User: What surface does this nanobody cover on its target, the toxin of the gammaproteobacterial YafQ-DinJ toxin-antitoxin system?

Target: MRSLLRHKLFIKDMRNVRLTDTQSAKLFLYVAALLNAQALPPEARDHALHGEWSDFRECHLSGDVLLIYKIDDRQLHLTRLGSHAQLFKNM

Starting binder: EVQLVESGGGLVQPGRSLTLSCAASGFTIDGRTMGWYRQAPGKQRELVAAIFDDYTKYADSVKGRFTISRDNAKNSIYLQMNSLRPEDTALYYCALSRNSGPVKSLDGFDYWGQGTQVTVSS

The two are predicted to dock like this:
Amino acid sequence: MRSLLRHKLFIKDMRNVRLTDTQSAKLFLYVAALLNAQALPPEARDHALHGEWSDFRECHLSGDVLLIYKIDDRQLHLTRLGSHAQLFKNM
Amino acid sequence: EVQLVESGGGLVQPGRSLTLSCAASGFTIDGRTMGWYRQAPGKQRELVAAIFDDYTKYADSVKGRFTISRDNAKNSIYLQMNSLRPEDTALYYCALSRNSGPVKSLDGFDYWGQGTQVTVSS
């Protein structure tokens, strides 16, 4: 089983995000699968980011809510959690 | 409005060092991906270094010689360039991605500065 690291931005996101019970259940299931090096189900639409940050991955807790994470060696890094609008808003 | 202003370029001899600065206004850089790109005459613009919080990426040609850093209090990023070589000669651009965090699957940066020239010559 991989070790877990929560990035400071993820910790902040967790305080600010309001997940439904269904979204929370998916978060727990997906993190557990990732910790055990298991594939996520198709509805998670798990995929690598493009460009310079392609070692990060994105998956979906709903059509709108994303988990961004990175795996290196034996660690799962939870990086960001939030809606598409929150993660991609302009200043 | 979002503005990125580069400074610190110049003419230096090979083996010397320069520090580039990029001051941002119109937004807070915390939580954004930023980077340095360079373009030599007749070549395509290439990534030099990128930063998202404490995550950094470097082009292979500059690893070990260049260091990107961020100062949120000054709303600025920096590029420390050591052991400069003639092939580092280029116009260096500061860039910002519209995306919060390490980015969604979209490529590239959406805002660019005007650039600062670095010339490494004997």

Advisor: The modelled site spans strands, neighbouring loops and helices, and the C-terminal tail, mixing aromatic, aliphatic and charged side chains. All structures and binding outcomes here are computed, not measured.

User: Each trial edits the binder, building on the best design so far. What does p.Phe109Tyr do in CDR3?

Advisor: The starting design has no reliable placement, so Phe109's contacts are unknown. The edit is predicted to be advantageous and is kept. Tyr109 hydrogen-bonds to target Glu52, suggesting that the added hydroxyl helps settle a pose.

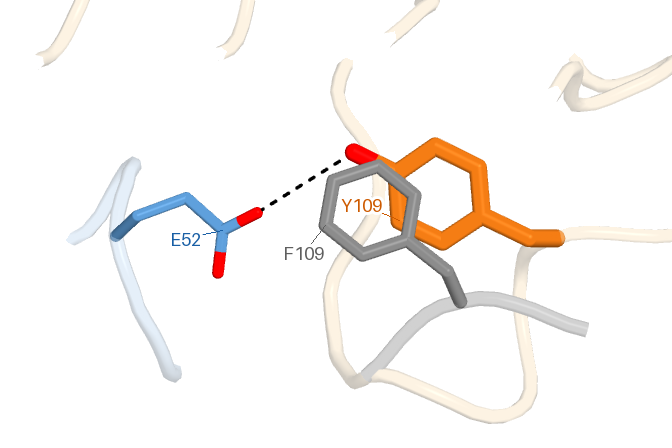
The p.Phe109Tyr site, with the old side chain gray, the new one orange and target Glu52 blue. Only one of the repeated predictions is pictured each time, with dashes for its possible hydrogen bonds; only those that persist from model to model count as bonds in the text.

User: And p.Tyr109Arg?

Advisor: This replaces the tyrosine bonded to target Glu52. It is predicted to be tolerated, without gain, so Tyr109 stays. Arginine finds no lasting partner, but new backbone bonds to target Lys89 and Met91 may offset packing lost elsewhere.

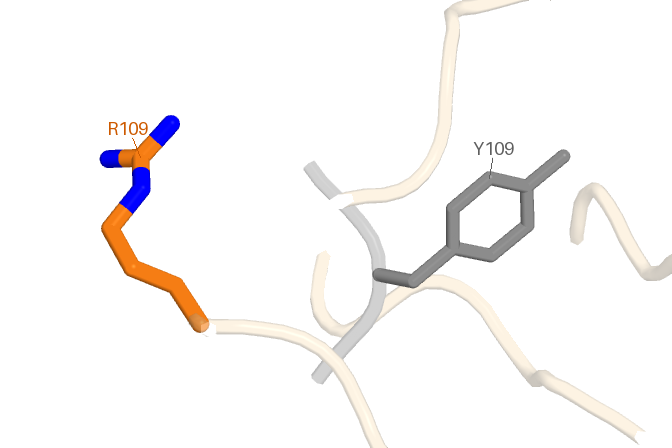
The p.Tyr109Arg site, with the old binder overlaid on the new pose and no target residue near enough to draw.

User: What about p.Asn99Ser in CDR3?

Advisor: Asn99 rests against target Phe88 and hydrogen-bonds to the backbone of target Lys89. The variant performs about equally in silico, and Asn99 stays. Serine keeps the packing and bonds with target Phe88 and Asn90, apparently an even exchange.

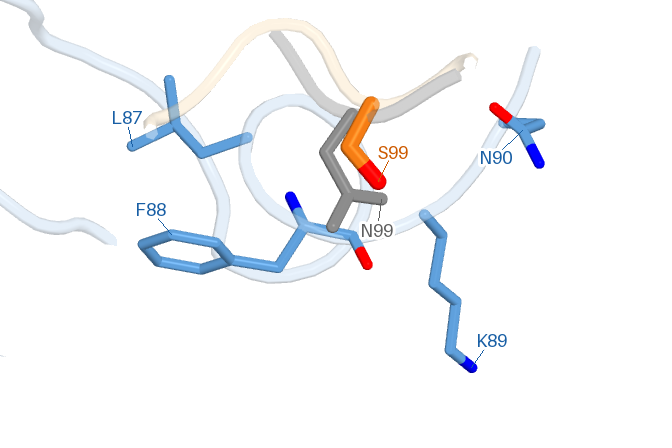
The edit p.Asn99Ser beside target Leu87, Phe88, Lys89 and Asn90.

User: How does p.Lys57Asn fare in CDR2?

Advisor: Lys57 lies against the target's Trp53 and forms a salt bridge with its Asp55, though near its like-charged Lys70. The variant is less likely to bind, by the model, and is dropped. No dependable pose emerges, perhaps because asparagine lacks lysine's reach and charge.

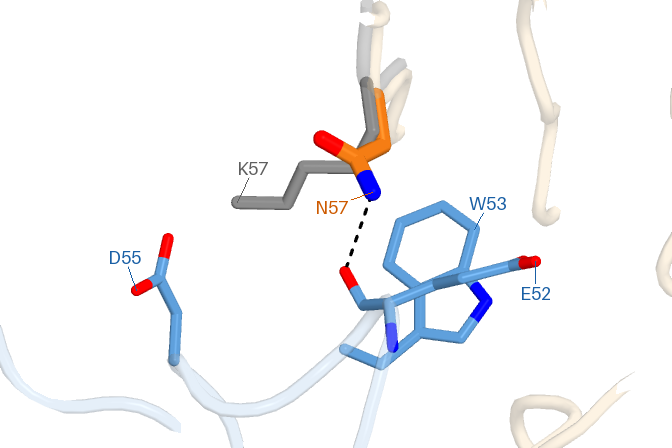
The edit p.Lys57Asn with target Glu52, Trp53 and Asp55.

User: And nearby, p.Tyr55Asp?

Advisor: Tyr55 contacts target His7, Trp53 and Phe56. The edit is predicted to be damaging and is discarded. The binder cannot be placed reliably; a small acid is probably a poor substitute for a ring among these aromatics.

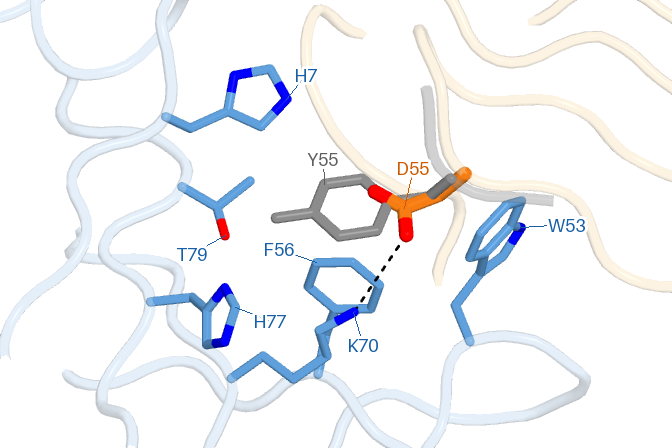
The edit p.Tyr55Asp among target residues including His7, Trp53 and Phe56.

User: What happens with p.Ser100Tyr in CDR3?

Advisor: Ser100 touches target Leu87, and its backbone bonds to that residue and target Arg80. The variant outperforms the best design so far in silico and replaces it. Tyr100 retains the Arg80 bond and reaches target Leu9. Covering that hydrophobic side chain may outweigh packing lost elsewhere against target Trp53 and Arg80.

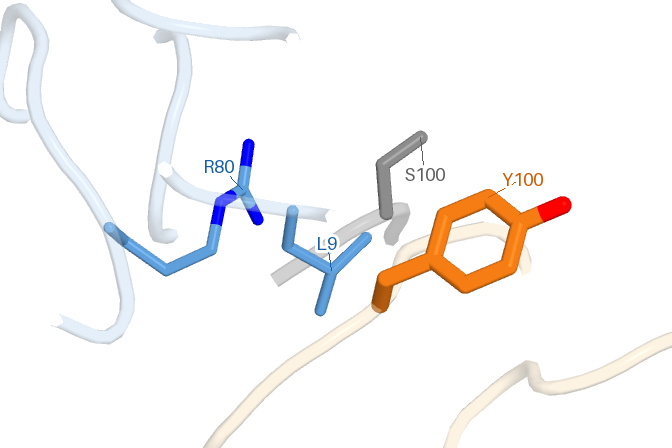
The edit p.Ser100Tyr near target Leu9 and Arg80, with the old binder overlaid on the new pose.

User: What about p.Asp53Leu in CDR2?

Advisor: Asp53 touches and hydrogen-bonds to target His7, and forms a salt bridge with target Lys8. The variant is far more likely to bind, by the model, and is carried forward. Leu53 nestles against target His7, Leu9 and Thr79, while binder Phe52 regains contact with target Arg80. This patch seems to prefer nonpolar packing: burying a carboxylate strips away water, a cost that polar bonds do not always repay.

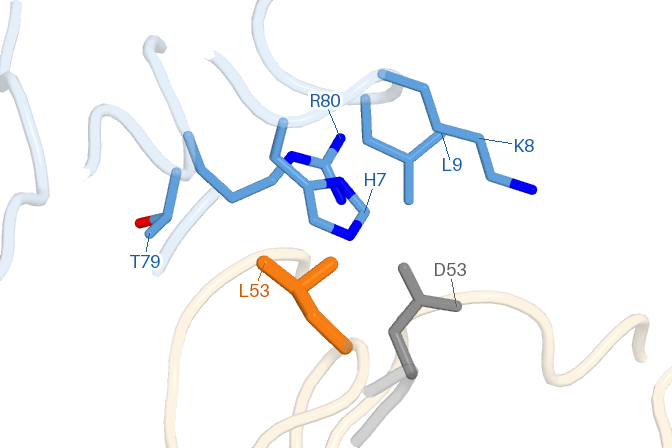
The edit p.Asp53Leu with target His7, Lys8, Leu9, Thr79 and Arg80.

User: How does p.Tyr55Asn do?

Advisor: Tyr55 now sits against target Trp53, Phe56, Lys70, His77 and Thr79, hydrogen-bonding to His77. The variant underperforms by a wide margin in silico, so tyrosine stays. Asparagine still touches target Trp53 and Phe56 and bonds to Lys70, but loses His77 and Thr79. It is probably too small to span the patch.

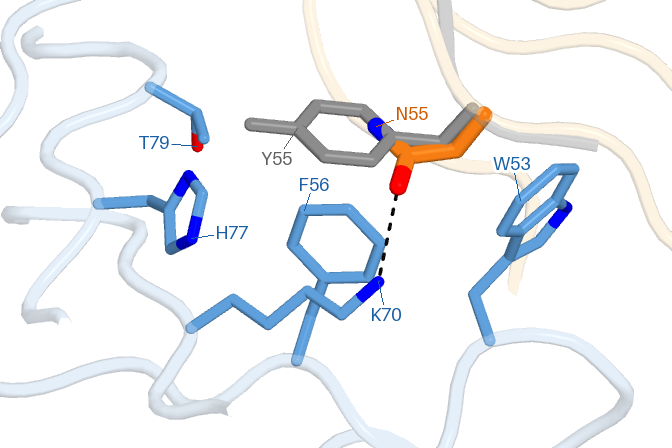
The edit p.Tyr55Asn amid target Trp53, Phe56, Lys70, His77 and Thr79.

User: And p.Tyr109Glu?

Advisor: In the current pose, Tyr109 bonds through its backbone to target Lys89. The edit is predicted to be severely damaging and is dropped. Glutamate holds no steady contact, and binder Asn99 loses its bonds to the backbone of target Ala85 and Lys89. Arginine also lacks a partner yet is tolerated in an earlier design, so the negative charge may be what unsettles CDR3.

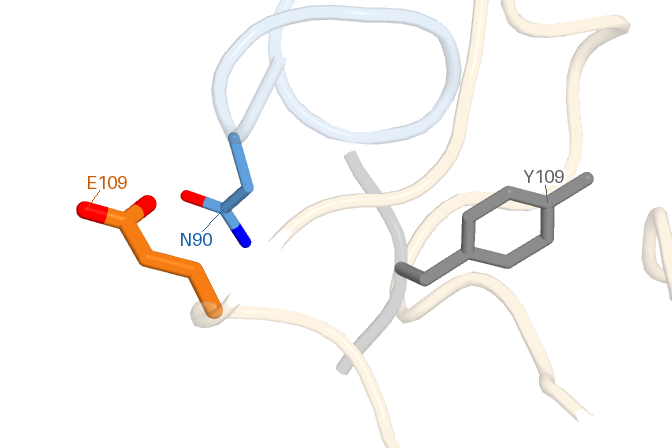
The edit p.Tyr109Glu near target Asn90, with the old binder superimposed on the new pose.

User: What does p.Lys57Trp do?

Advisor: Lys57 still touches the target's Trp53 and pairs with its Asp55, close to its Lys70. The variant underperforms in silico, and lysine remains. Tryptophan leans on target Glu52 and Trp53, but the salt bridge disappears and binder Tyr55 loses contact with target Trp53. Together with the asparagine result, this suggests that the charge pair matters.

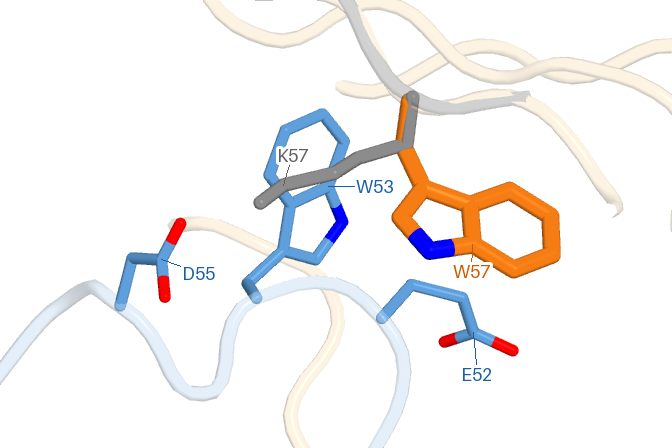
The edit p.Lys57Trp beside target Glu52, Trp53 and Asp55.

User: What about p.Asp110Gln in CDR3?

Advisor: Asp110 contacts target Lys89 and forms a salt bridge with it. The edit is predicted to be tolerated, but is not adopted. Glutamine only grazes target Asn90, while CDR3 trades some hydrogen bonds for others. That rearrangement may compensate, or this salt bridge may contribute little.

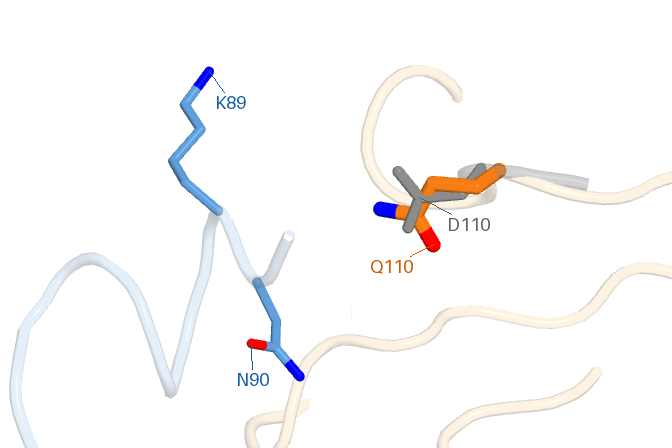
The edit p.Asp110Gln with target Lys89 and Asn90.

User: And p.Leu53Gln?

Advisor: Leu53 fits against target His7, Leu9 and Thr79. The variant is less likely to bind, by the model, and is set aside. Glutamine keeps those partners, adds target Arg80 and bonds to the backbone of target Thr79. The contacts alone do not explain the decline; burying a polar amide may be the cost.

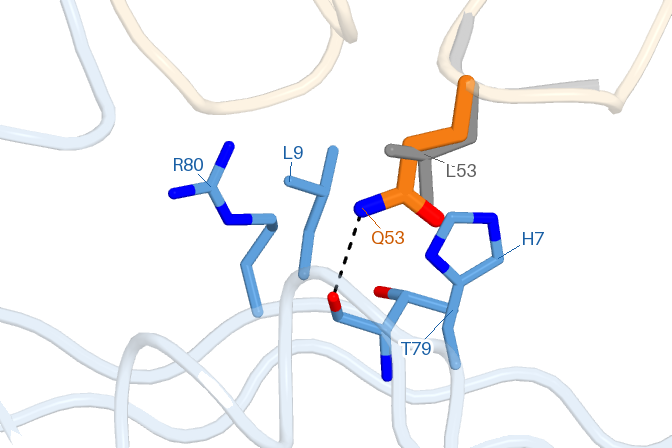
The edit p.Leu53Gln among target His7, Leu9, Thr79 and Arg80.

User: How about p.Leu53Trp?

Advisor: This replaces the same leucine, lying against target His7, Leu9 and Thr79. It is predicted to be strongly damaging, so Leu53 stays. There is no trustworthy pose to inspect, but the bulky indole may not fit.

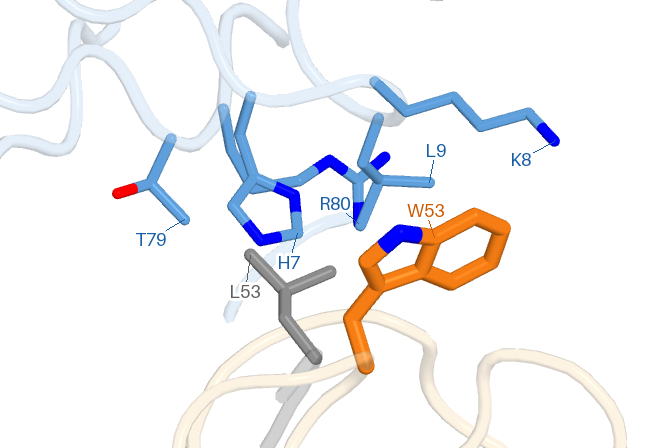
The edit p.Leu53Trp with target His7, Lys8, Leu9, Thr79 and Arg80.

User: What happens with p.Tyr100Trp?

Advisor: Tyr100 now lies along target Arg80, Gln86 and Leu87, sharing a backbone-to-backbone bond with Gln86. The variant is about as likely to bind, by the model, and tyrosine is retained. Tryptophan preserves these contacts and adds target Asp13, suggesting that either ring covers the useful surface.

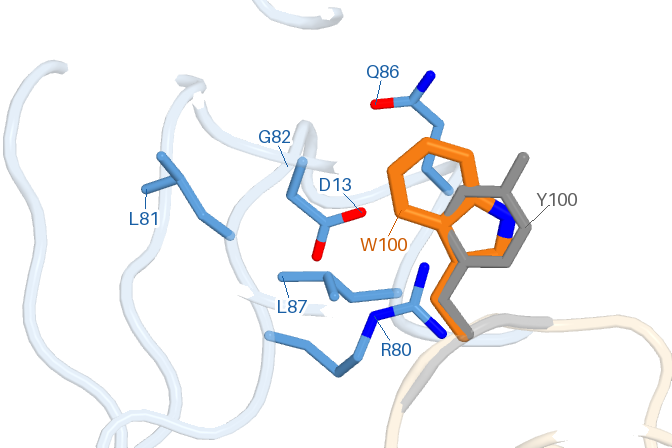
The edit p.Tyr100Trp near target residues including Asp13, Arg80, Gln86 and Leu87.

User: And p.Tyr55Ser?

Advisor: Tyr55 spans target Trp53, Phe56, Lys70, His77 and Thr79. The variant is far less likely to bind, by the model, and is dropped. Like asparagine, serine touches target Trp53 and Phe56 and bonds to Lys70 without reaching His77 or Thr79. Binder Phe52 and Leu53 also lose some packing, so the ring may support its neighbours.

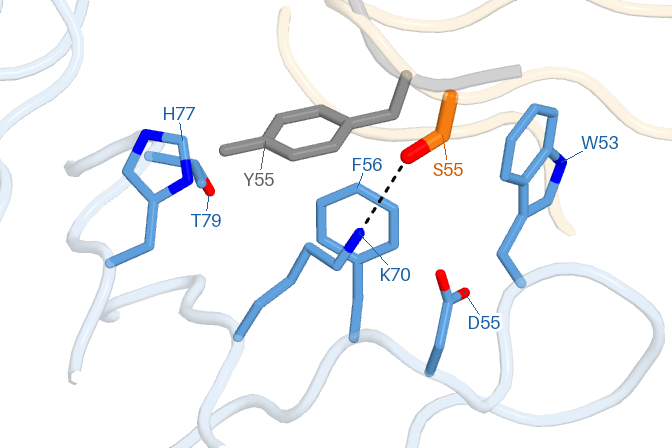
The edit p.Tyr55Ser amid target Trp53, Asp55, Phe56, Lys70, His77 and Thr79.

User: What about p.Tyr55Leu?

Advisor: Tyr55 covers that same patch and hydrogen-bonds to target His77. The variant greatly underperforms in silico and is not kept. It has no reliable placement. Hydrophobicity alone seems insufficient, though no variant separates the value of the ring from that of its hydroxyl.

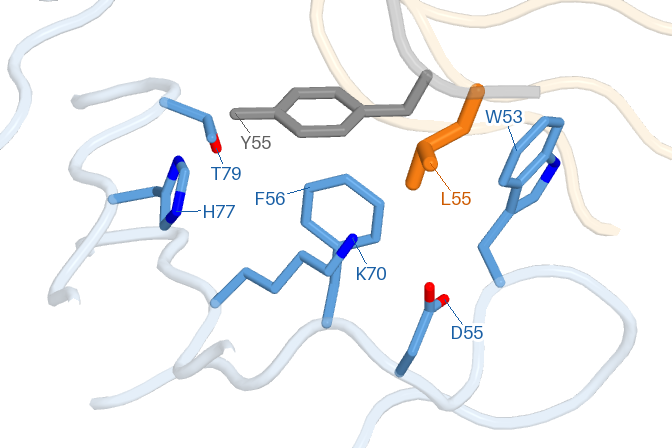
The edit p.Tyr55Leu with target Trp53, Asp55, Phe56, Lys70, His77 and Thr79.

User: Which design is best overall, and what does this target want?

Advisor: The best carries p.Asp53Leu/p.Ser100Tyr/p.Phe109Tyr. It far outperforms the start in silico, with a confidently predicted interface.

Final binder: EVQLVESGGGLVQPGRSLTLSCAASGFTIDGRTMGWYRQAPGKQRELVAAIFLDYTKYADSVKGRFTISRDNAKNSIYLQMNSLRPEDTALYYCALSRNYGPVKSLDGYDYWGQGTQVTVSS

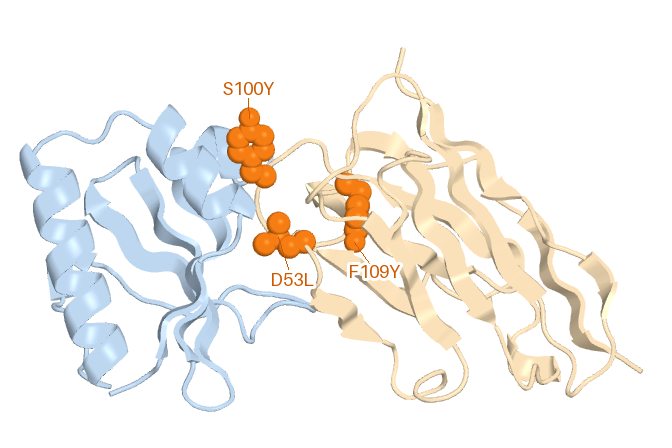
The final complex, with the target pale blue, the binder pale orange and side chains that differ from the start as orange spheres.

In CDR2, the predictions favor a medium-sized nonpolar residue at binder position 53, with leucine against target His7, Leu9 and Thr79. They favor tyrosine at 55, spanning target Trp53, Phe56 and His77, and lysine at 57, paired with target Asp55.

In CDR3, which follows the target's C-terminal stretch through backbone hydrogen bonds, they favor a large aromatic at 100 and accept asparagine or serine at 99. Tyrosine is preferred to phenylalanine at 109, with arginine comparable in an early design, and the salt bridge from 110 appears dispensable.

The predictions argue against aspartate, glutamine or tryptophan at binder position 53, smaller nonaromatic residues at 55, losing the positive charge at 57, and glutamate at 109.